The target is a DUF2218 domain-containing protein, or one domain of it: MGMISASNAVRTATGMIRRLKPGYRLELLSFKKDRSVTITRLGPGSLVVAEAGFEHHRWEVGEDEALRLLRDAIDREFPRSHQLRFSVRQDAGAE

The starting binder is a nanobody, numbered sequentially rather than by an antibody scheme: EVQLVESGGGVVQPGGSLRLSCVASRITISKNYMAWYRQTPGNQRDWLATITVSGKLYYADSVKGRFTVSRDNAKNTVYLQMNSLRPEDTALYYCRDLINLYWGQGTLVTVSS

Computed backbone of the complex, before any changes:
Amino acid sequence: MGMISASNAVRTATGMIRRLKPGYRLELLSFKKDRSVTITRLGPGSLVVAEAGFEHHRWEVGEDEALRLLRDAIDREFPRSHQLRFSVRQDAGAE
Amino acid sequence: EVQLVESGGGVVQPGGSLRLSCVASRITISKNYMAWYRQTPGNQRDWLATITVSGKLYYADSVKGRFTVSRDNAKNTVYLQMNSLRPEDTALYYCRDLINLYWGQGTLVTVSS
């Protein structure tokens, strides 16, 4: 888990999505961890974009649409954030 | 809490077939993205197949044409039909819920020659 600049979040996530293996999830969280935007790869060319915070949505989409939805979700959930928590996960944190 | 219980593993000769089952509790498989993985000792778990909410199917190249994922919504169960099994398919096989990222306990498949 690390921190990234909110202004770079879309660019960073876009580069990482292409390398995301099936079953892996990219997560962006607010500092308080009370808002999130995630992308999970289901298979080649298939992703789930989800947000939880001010709004709650989940979309099964292709890669191009995932990038558009990601941008929109980041704008909705992190409008005043300077930094975001960033991680790539495969596990549910079994504890 | 979500539980995923795999079964159907066993010992089979090369060229044989097995059907694995994954029974889910506390989630509805028709509303989730379900996947199969396998793991050999000392290695990462490898993705094999996904069945999406909409019913789309995705397969890793290594199993495409030999393995088929399906589901039975009435039994809340996901299946992996494995045909033309090879010694390199020997592994611990896991079912996974891609929404909550939970793993099952695994079922062992041994393909011996």

The target site consists mostly of strands, which carry hydrophobic Leu42 and Val48, charged Arg25, Arg58 and Glu60, and the exposed backbone of Gly23. Loops add Pro22, Pro44 and the stretch from Gln90 to Ala92. All structures and outcomes here are computed, not measured. Each mutant is built from and compared with the baseline, the best design so far.

## Mutant 1: T52H+S54N

In the binder's CDR2, Thr52 touches and hydrogen-bonds to target Glu60, which Ser54 only grazes. Basically, T52H+S54N pushes predicted binding sharply downward. No reliable bound arrangement emerges. Histidine may fit poorly beside Glu60, but the pair does not separate the two mutations.

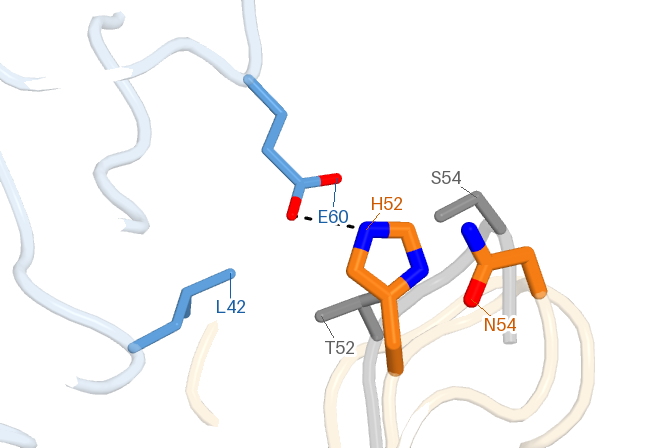
T52H+S54N near target Leu42 and Glu60, with old side chains gray, new ones orange and target residues blue. In every panel, a dashed line is a polar contact in that particular model; the text follows the consensus of the predictions, so the two can differ.

## Mutant 2: I99D+L101G

In CDR3, Ile99 touches target Arg58, and its backbone bonds to Arg25. Binder Leu101 lies against target Arg25, Asp91 and Ala92, with a backbone bond to Ala92. Built from the baseline, I99D+L101G is predicted to be much the weaker binder. Its placement is uncertain. Removing two hydrophobic side chains probably costs more than an aspartate gains near the arginines.

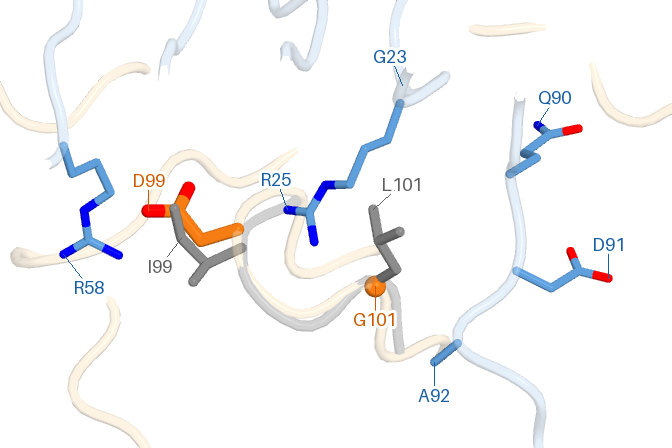
I99D+L101G laid onto the baseline pose, near target Arg25, Arg58 and Ala92.

## Mutant 3: K31S+L101F

Lys31 in CDR1 brushes target Arg58, while binder Leu101 meets target Arg25, Asp91 and Ala92. Introducing K31S+L101F is expected to raise binding, and both mutations enter the baseline.

Ser31 stays marginal. Phe101 adds target Gln90 but gives up the backbone bond to Ala92. Binder Tyr33 and Ser54 gain hydrogen bonds to target Glu60, while some CDR3 contacts disappear. The ring may cover the target loop better, though neither mutation is tested alone.

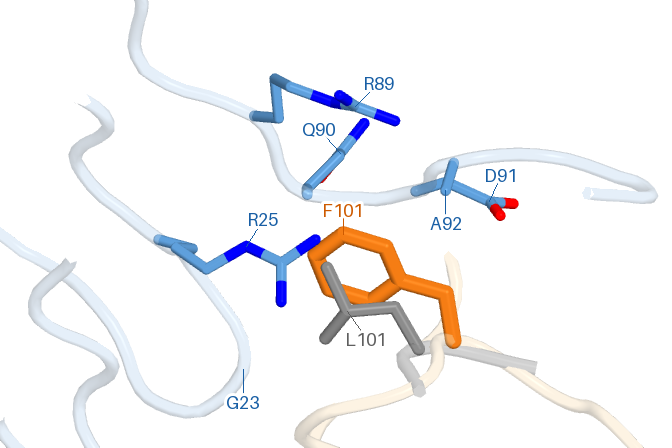
L101F beside target Arg25 and the stretch from Arg89 to Ala92.

## Mutant 4: Y33Q

Tyr33 in CDR1 rests against target Leu42, Val48 and Glu60, hydrogen-bonding to the last. The predicted verdict on Y33Q is greatly worsened binding. The complex cannot be placed reliably. A long, flexible amide may be a poor neighbor for this hydrophobic patch.

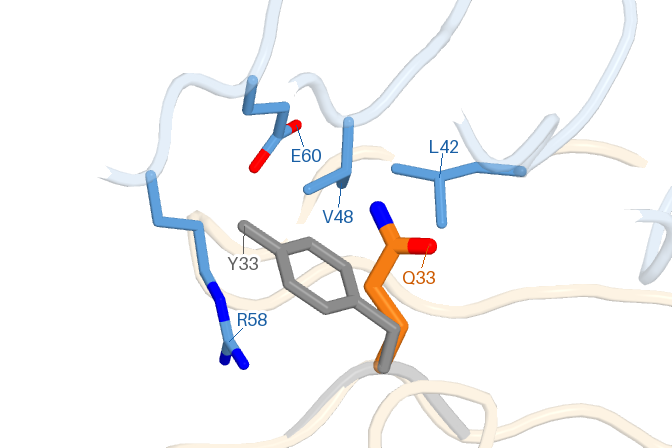
Y33Q laid onto the baseline pose, near target Leu42, Val48 and Glu60.

## Mutant 5: Y33P+L98F

Binder Tyr33 shares target Leu42 with Leu98 of CDR3. If we introduce Y33P+L98F, we see much looser modelled binding. Pro33 keeps only Leu42, while Phe98 also reaches target Gly23 and Thr40, and binder Ser54 loses its bond to Glu60. Proline may strain the backbone, or the ring may displace its neighbors.

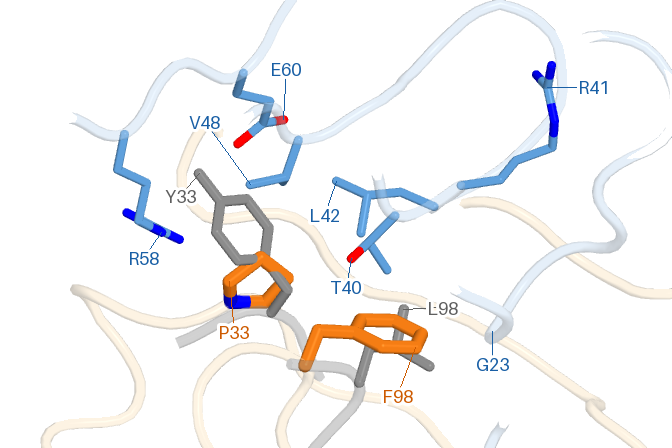
Y33P+L98F with target Gly23, Thr40, Leu42 and Glu60.

## Mutant 6: R96N

Arg96 in CDR3 hydrogen-bonds to the target backbone at Gly23 and Gln90. If the binder undergoes R96N, its complex is predicted to form far less readily. Asn96 makes no lasting contact, and binder Tyr37, Thr52 and Ser54 lose hydrogen bonds too. Asparagine is probably too short to bridge the two target segments.

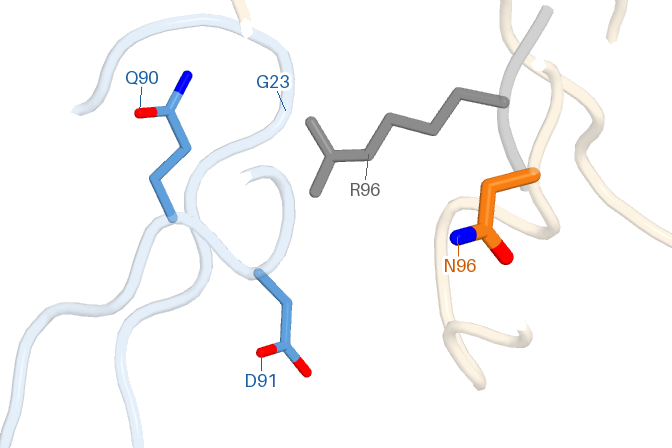
R96N facing target Gly23, Gln90 and Asp91.

## Mutant 7: Y33S

Binder Tyr33 still spans target Leu42, Val48 and Glu60. Basically, Y33S pushes predicted binding upward, and it joins the baseline. Ser33 touches only Leu42, and binder Tyr58 loses its hydrogen bond to target Ser46, so the contacts do not explain the gain. Perhaps a compact residue lets the surrounding loops settle more comfortably than tyrosine or glutamine does.

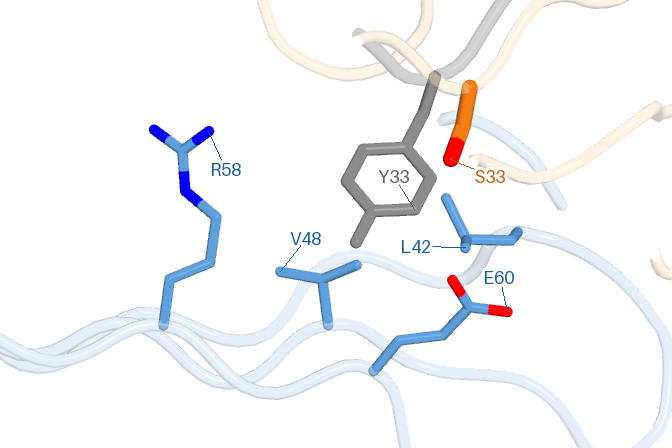
Y33S near target Leu42, Val48, Arg58 and Glu60.

## Mutant 8: I99A

Binder Ile99 now holds target Arg25 through a backbone hydrogen bond. The I99A mutant is computed to be a far weaker binder than the baseline. It finds no dependable position. Alanine offers the same backbone groups, so the larger side chain may help shape CDR3 for that bond.

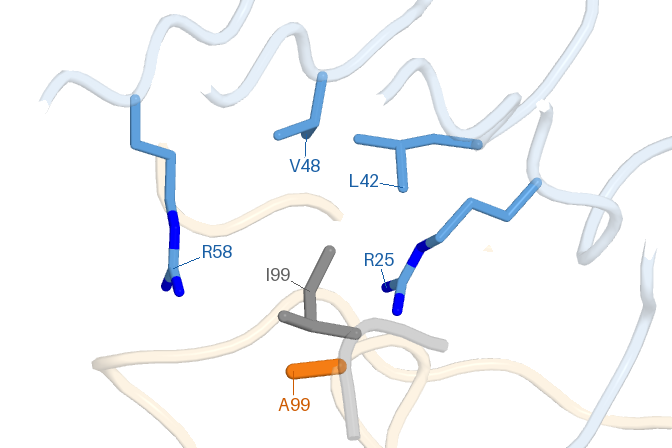
I99A laid onto the baseline pose, near target Arg25, Leu42 and Val48.

## Mutant 9: R96N with Ser33

In the current baseline, binder Arg96 still links the backbones of target Gly23 and Gln90. Introducing R96N here is predicted to lower binding steeply. This time no trustworthy complex appears, suggesting that arginine's reach matters with either residue at position 33.

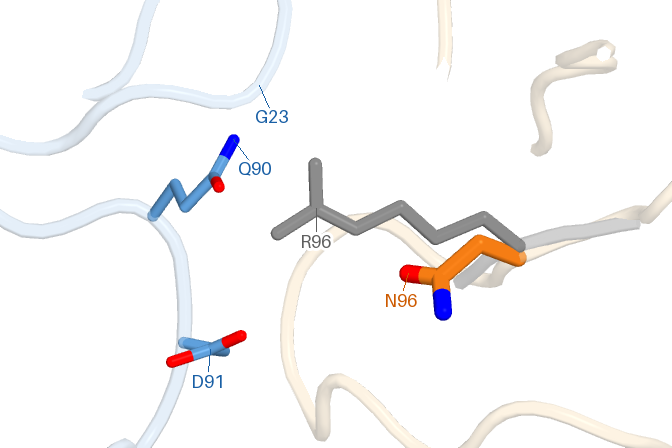
R96N laid onto the baseline pose, near target Gly23, Gln90 and Asp91.

## Mutant 10: S33F

Binder Ser33 contacts only target Leu42. For S33F, the computed verdict is worsened binding. Phe33 adds target Val48, Arg58 and Glu60, so a wider footprint need not be a better one. The ring may crowd the site or shield charged groups from water.

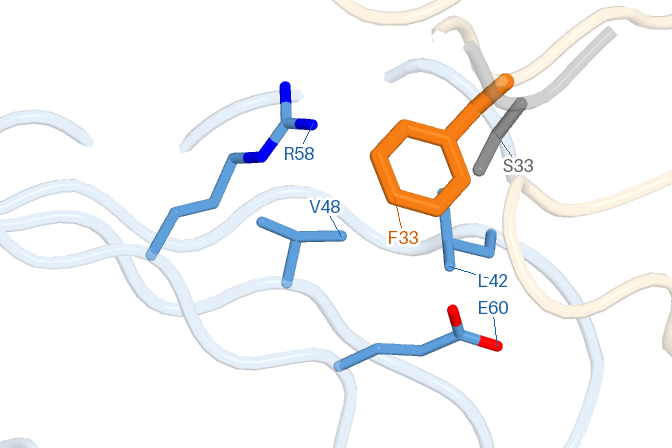
S33F with target Leu42, Val48, Arg58 and Glu60.

## Mutant 11: Y58L

The binder's Tyr58, in CDR2, lies over target Gly43, Pro44 and Ser46. If we introduce Y58L, we see tighter predicted binding, and this becomes the baseline. Leu58 trades Pro44 for target Leu42. Its branched side chain plausibly completes the hydrophobic cluster around that leucine.

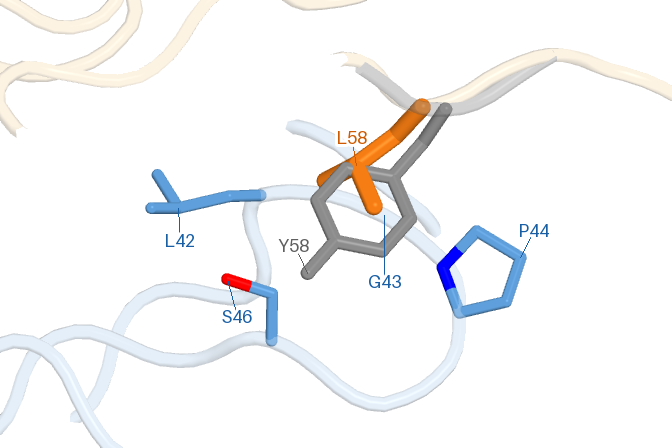
Y58L beside target Leu42, Gly43, Pro44 and Ser46.

## Mutant 12: V53Y+L98F

Binder Val53 skims target Glu60, while binder Leu98 touches target Leu42 and bonds to Arg25 through its backbone. With V53Y+L98F, the complex is expected to form much less readily. Tyr53 meets target Arg58 and Glu60, and Phe98 adds Gly23, but binder Phe101 loses target Gln90. Both mutants carrying Phe98 fare poorly, which hints at crowding without isolating it.

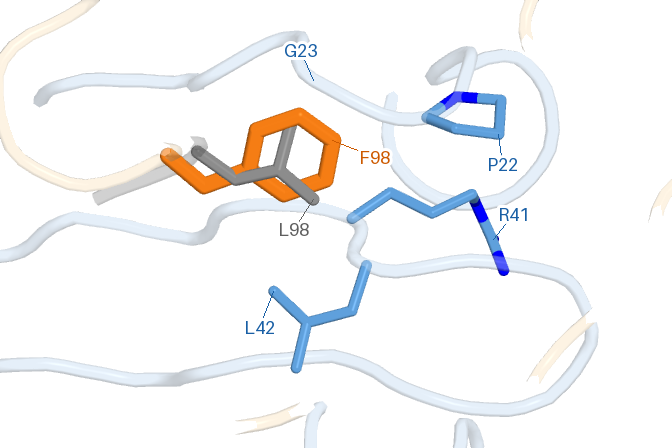
L98F near target Pro22, Gly23, Arg41 and Leu42.

## Mutant 13: F101W

Binder Phe101 covers target Arg25 and Gln90 through Ala92. Basically, F101W leaves predicted binding about where it was, so Phe101 stays. Trp101 adds contact with target Arg89 and a hydrogen bond to the Gly23 backbone. There seems to be room for a larger ring, but little reward.

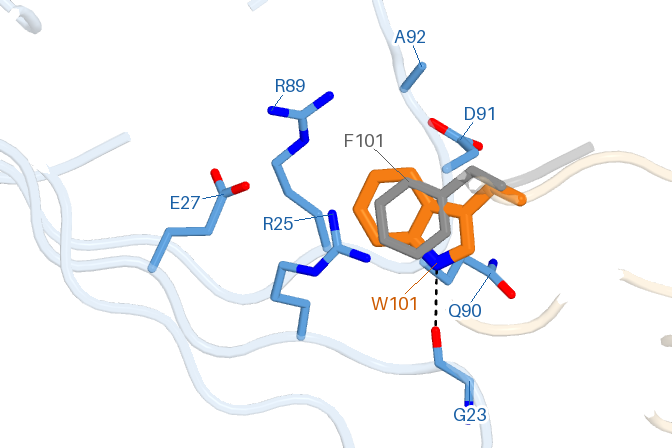
F101W with target Gly23, Arg25 and Arg89 through Ala92.

## Mutant 14: T52K+S54Y

Binder Thr52 and Ser54 both hydrogen-bond to target Glu60, and Thr52 also touches Leu42. Made from the baseline, T52K+S54Y is by far the weaker binder in the prediction. Its docking is unresolved. An opposite charge near Glu60 apparently cannot compensate for replacing two small hydroxyl residues with bulky ones.

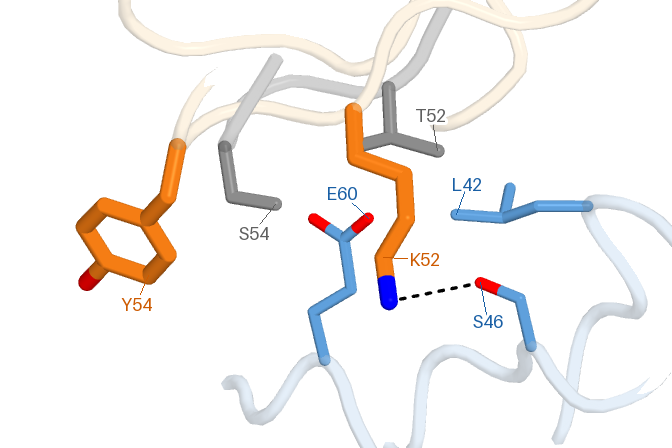
T52K+S54Y near target Leu42, Ser46 and Glu60.

## Mutant 15: S33I+T52Y

Binder Ser33 and Thr52 both adjoin target Leu42, with Thr52 also holding Glu60. Introducing S33I+T52Y is expected to lower binding greatly. No convincing arrangement results. Both replacements are larger, and either could overfill the space beside Leu42.

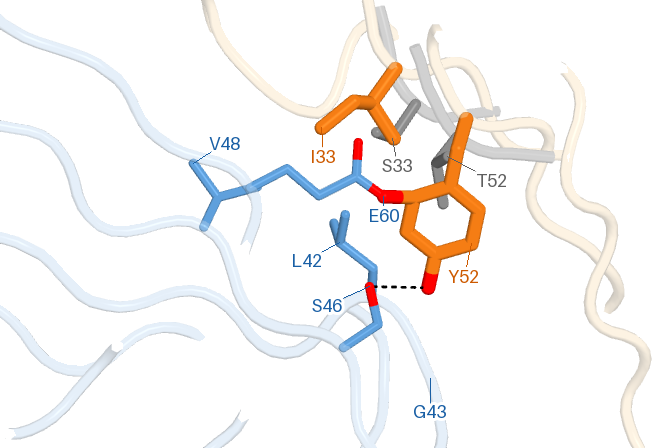
S33I+T52Y near target Leu42, Val48 and Glu60.

## Mutant 16: T52H

Here binder Thr52, which contacts target Leu42 and Glu60, changes alone. The modelled verdict on T52H is severely worsened binding, with no well-defined complex. Histidine is thus enough to do the damage in this baseline. Threonine probably suits the spot by offering a methyl to Leu42 and a hydroxyl to Glu60 in little space.

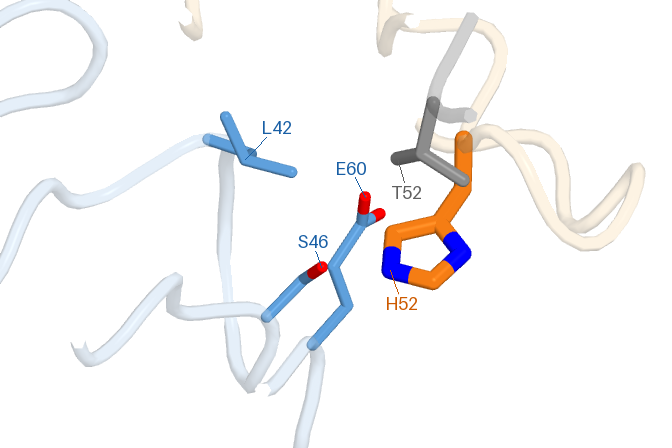
T52H beside target Leu42, Ser46 and Glu60.

## Mutant 17: S54K

Binder Ser54 bonds to target Glu60 through both backbone and side chain. If we introduce S54K, we see roughly steady predicted binding, and the baseline keeps serine. Lys54 retains the backbone bond, leans on Glu60 and bonds to its main chain, while binder Val53 gains a backbone bond to Glu60. These contacts may offset the lost hydroxyl.

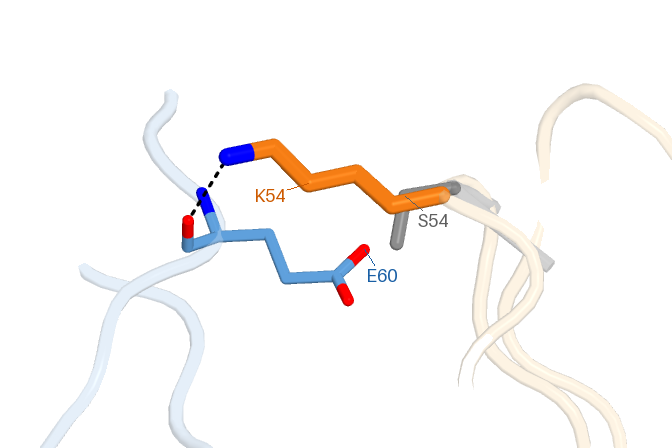
S54K next to target Glu60.

## Mutant 18: L98A+I99V

The backbones of binder Leu98 and Ile99 bond to target Arg25, and Leu98 touches Leu42. If the binder undergoes L98A+I99V, its complex is predicted to form less readily. Ala98 scarcely reaches the target, and Val99 meets target Thr40 and Val48. The Arg25 bonds vanish, as does the bond from binder Arg96 to target Gln90, suggesting that the trimmed loop shifts.

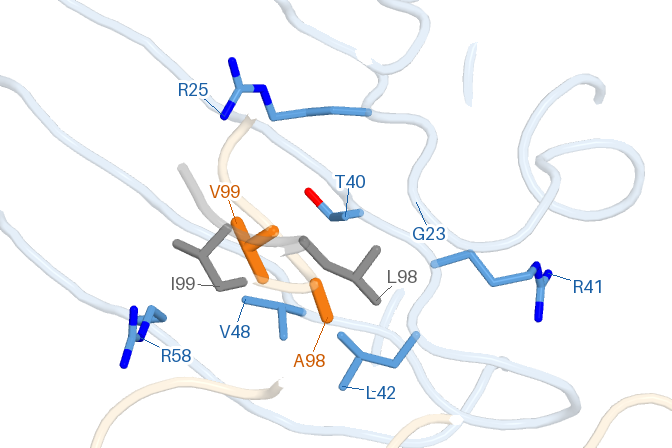
L98A+I99V with target Arg25, Thr40, Leu42 and Val48.

## What this target wants

The best design carries K31S+Y33S+Y58L+L101F. It is predicted to bind far better than the start, with a confidently modelled interface: EVQLVESGGGVVQPGGSLRLSCVASRITISSNSMAWYRQTPGNQRDWLATITVSGKLLYADSVKGRFTVSRDNAKNTVYLQMNSLRPEDTALYYCRDLINFYWGQGTLVTVSS

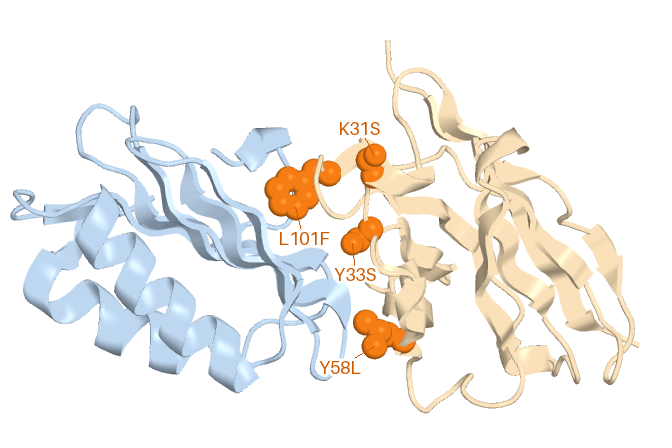
The final complex, with the target pale blue, the binder pale orange and the K31S+Y33S+Y58L+L101F side chains as orange spheres.

The predictions favor surrounding target Leu42 with compact or aliphatic binder residues: Ser33, Thr50, Thr52, Leu58 and Leu98. Thr52 also holds target Glu60, helped by position 54, where serine and lysine do about equally well.

In CDR3, they favor Arg96 for its reach to the target backbone, Leu98 and Ile99 for a loop that bonds to target Arg25, and an aromatic ring at 101, although phenylalanine's gain is seen only together with K31S. Framework Tyr37, Trp47 and Trp103 also contact the target but remain untested.

The predictions argue against bulk at binder position 52, rings or glutamine at 33, and shortening Arg96 or Ile99. Changes to Leu98 are suspect, though tried only in pairs. On this surface, a good fit appears to matter more than extra contacts.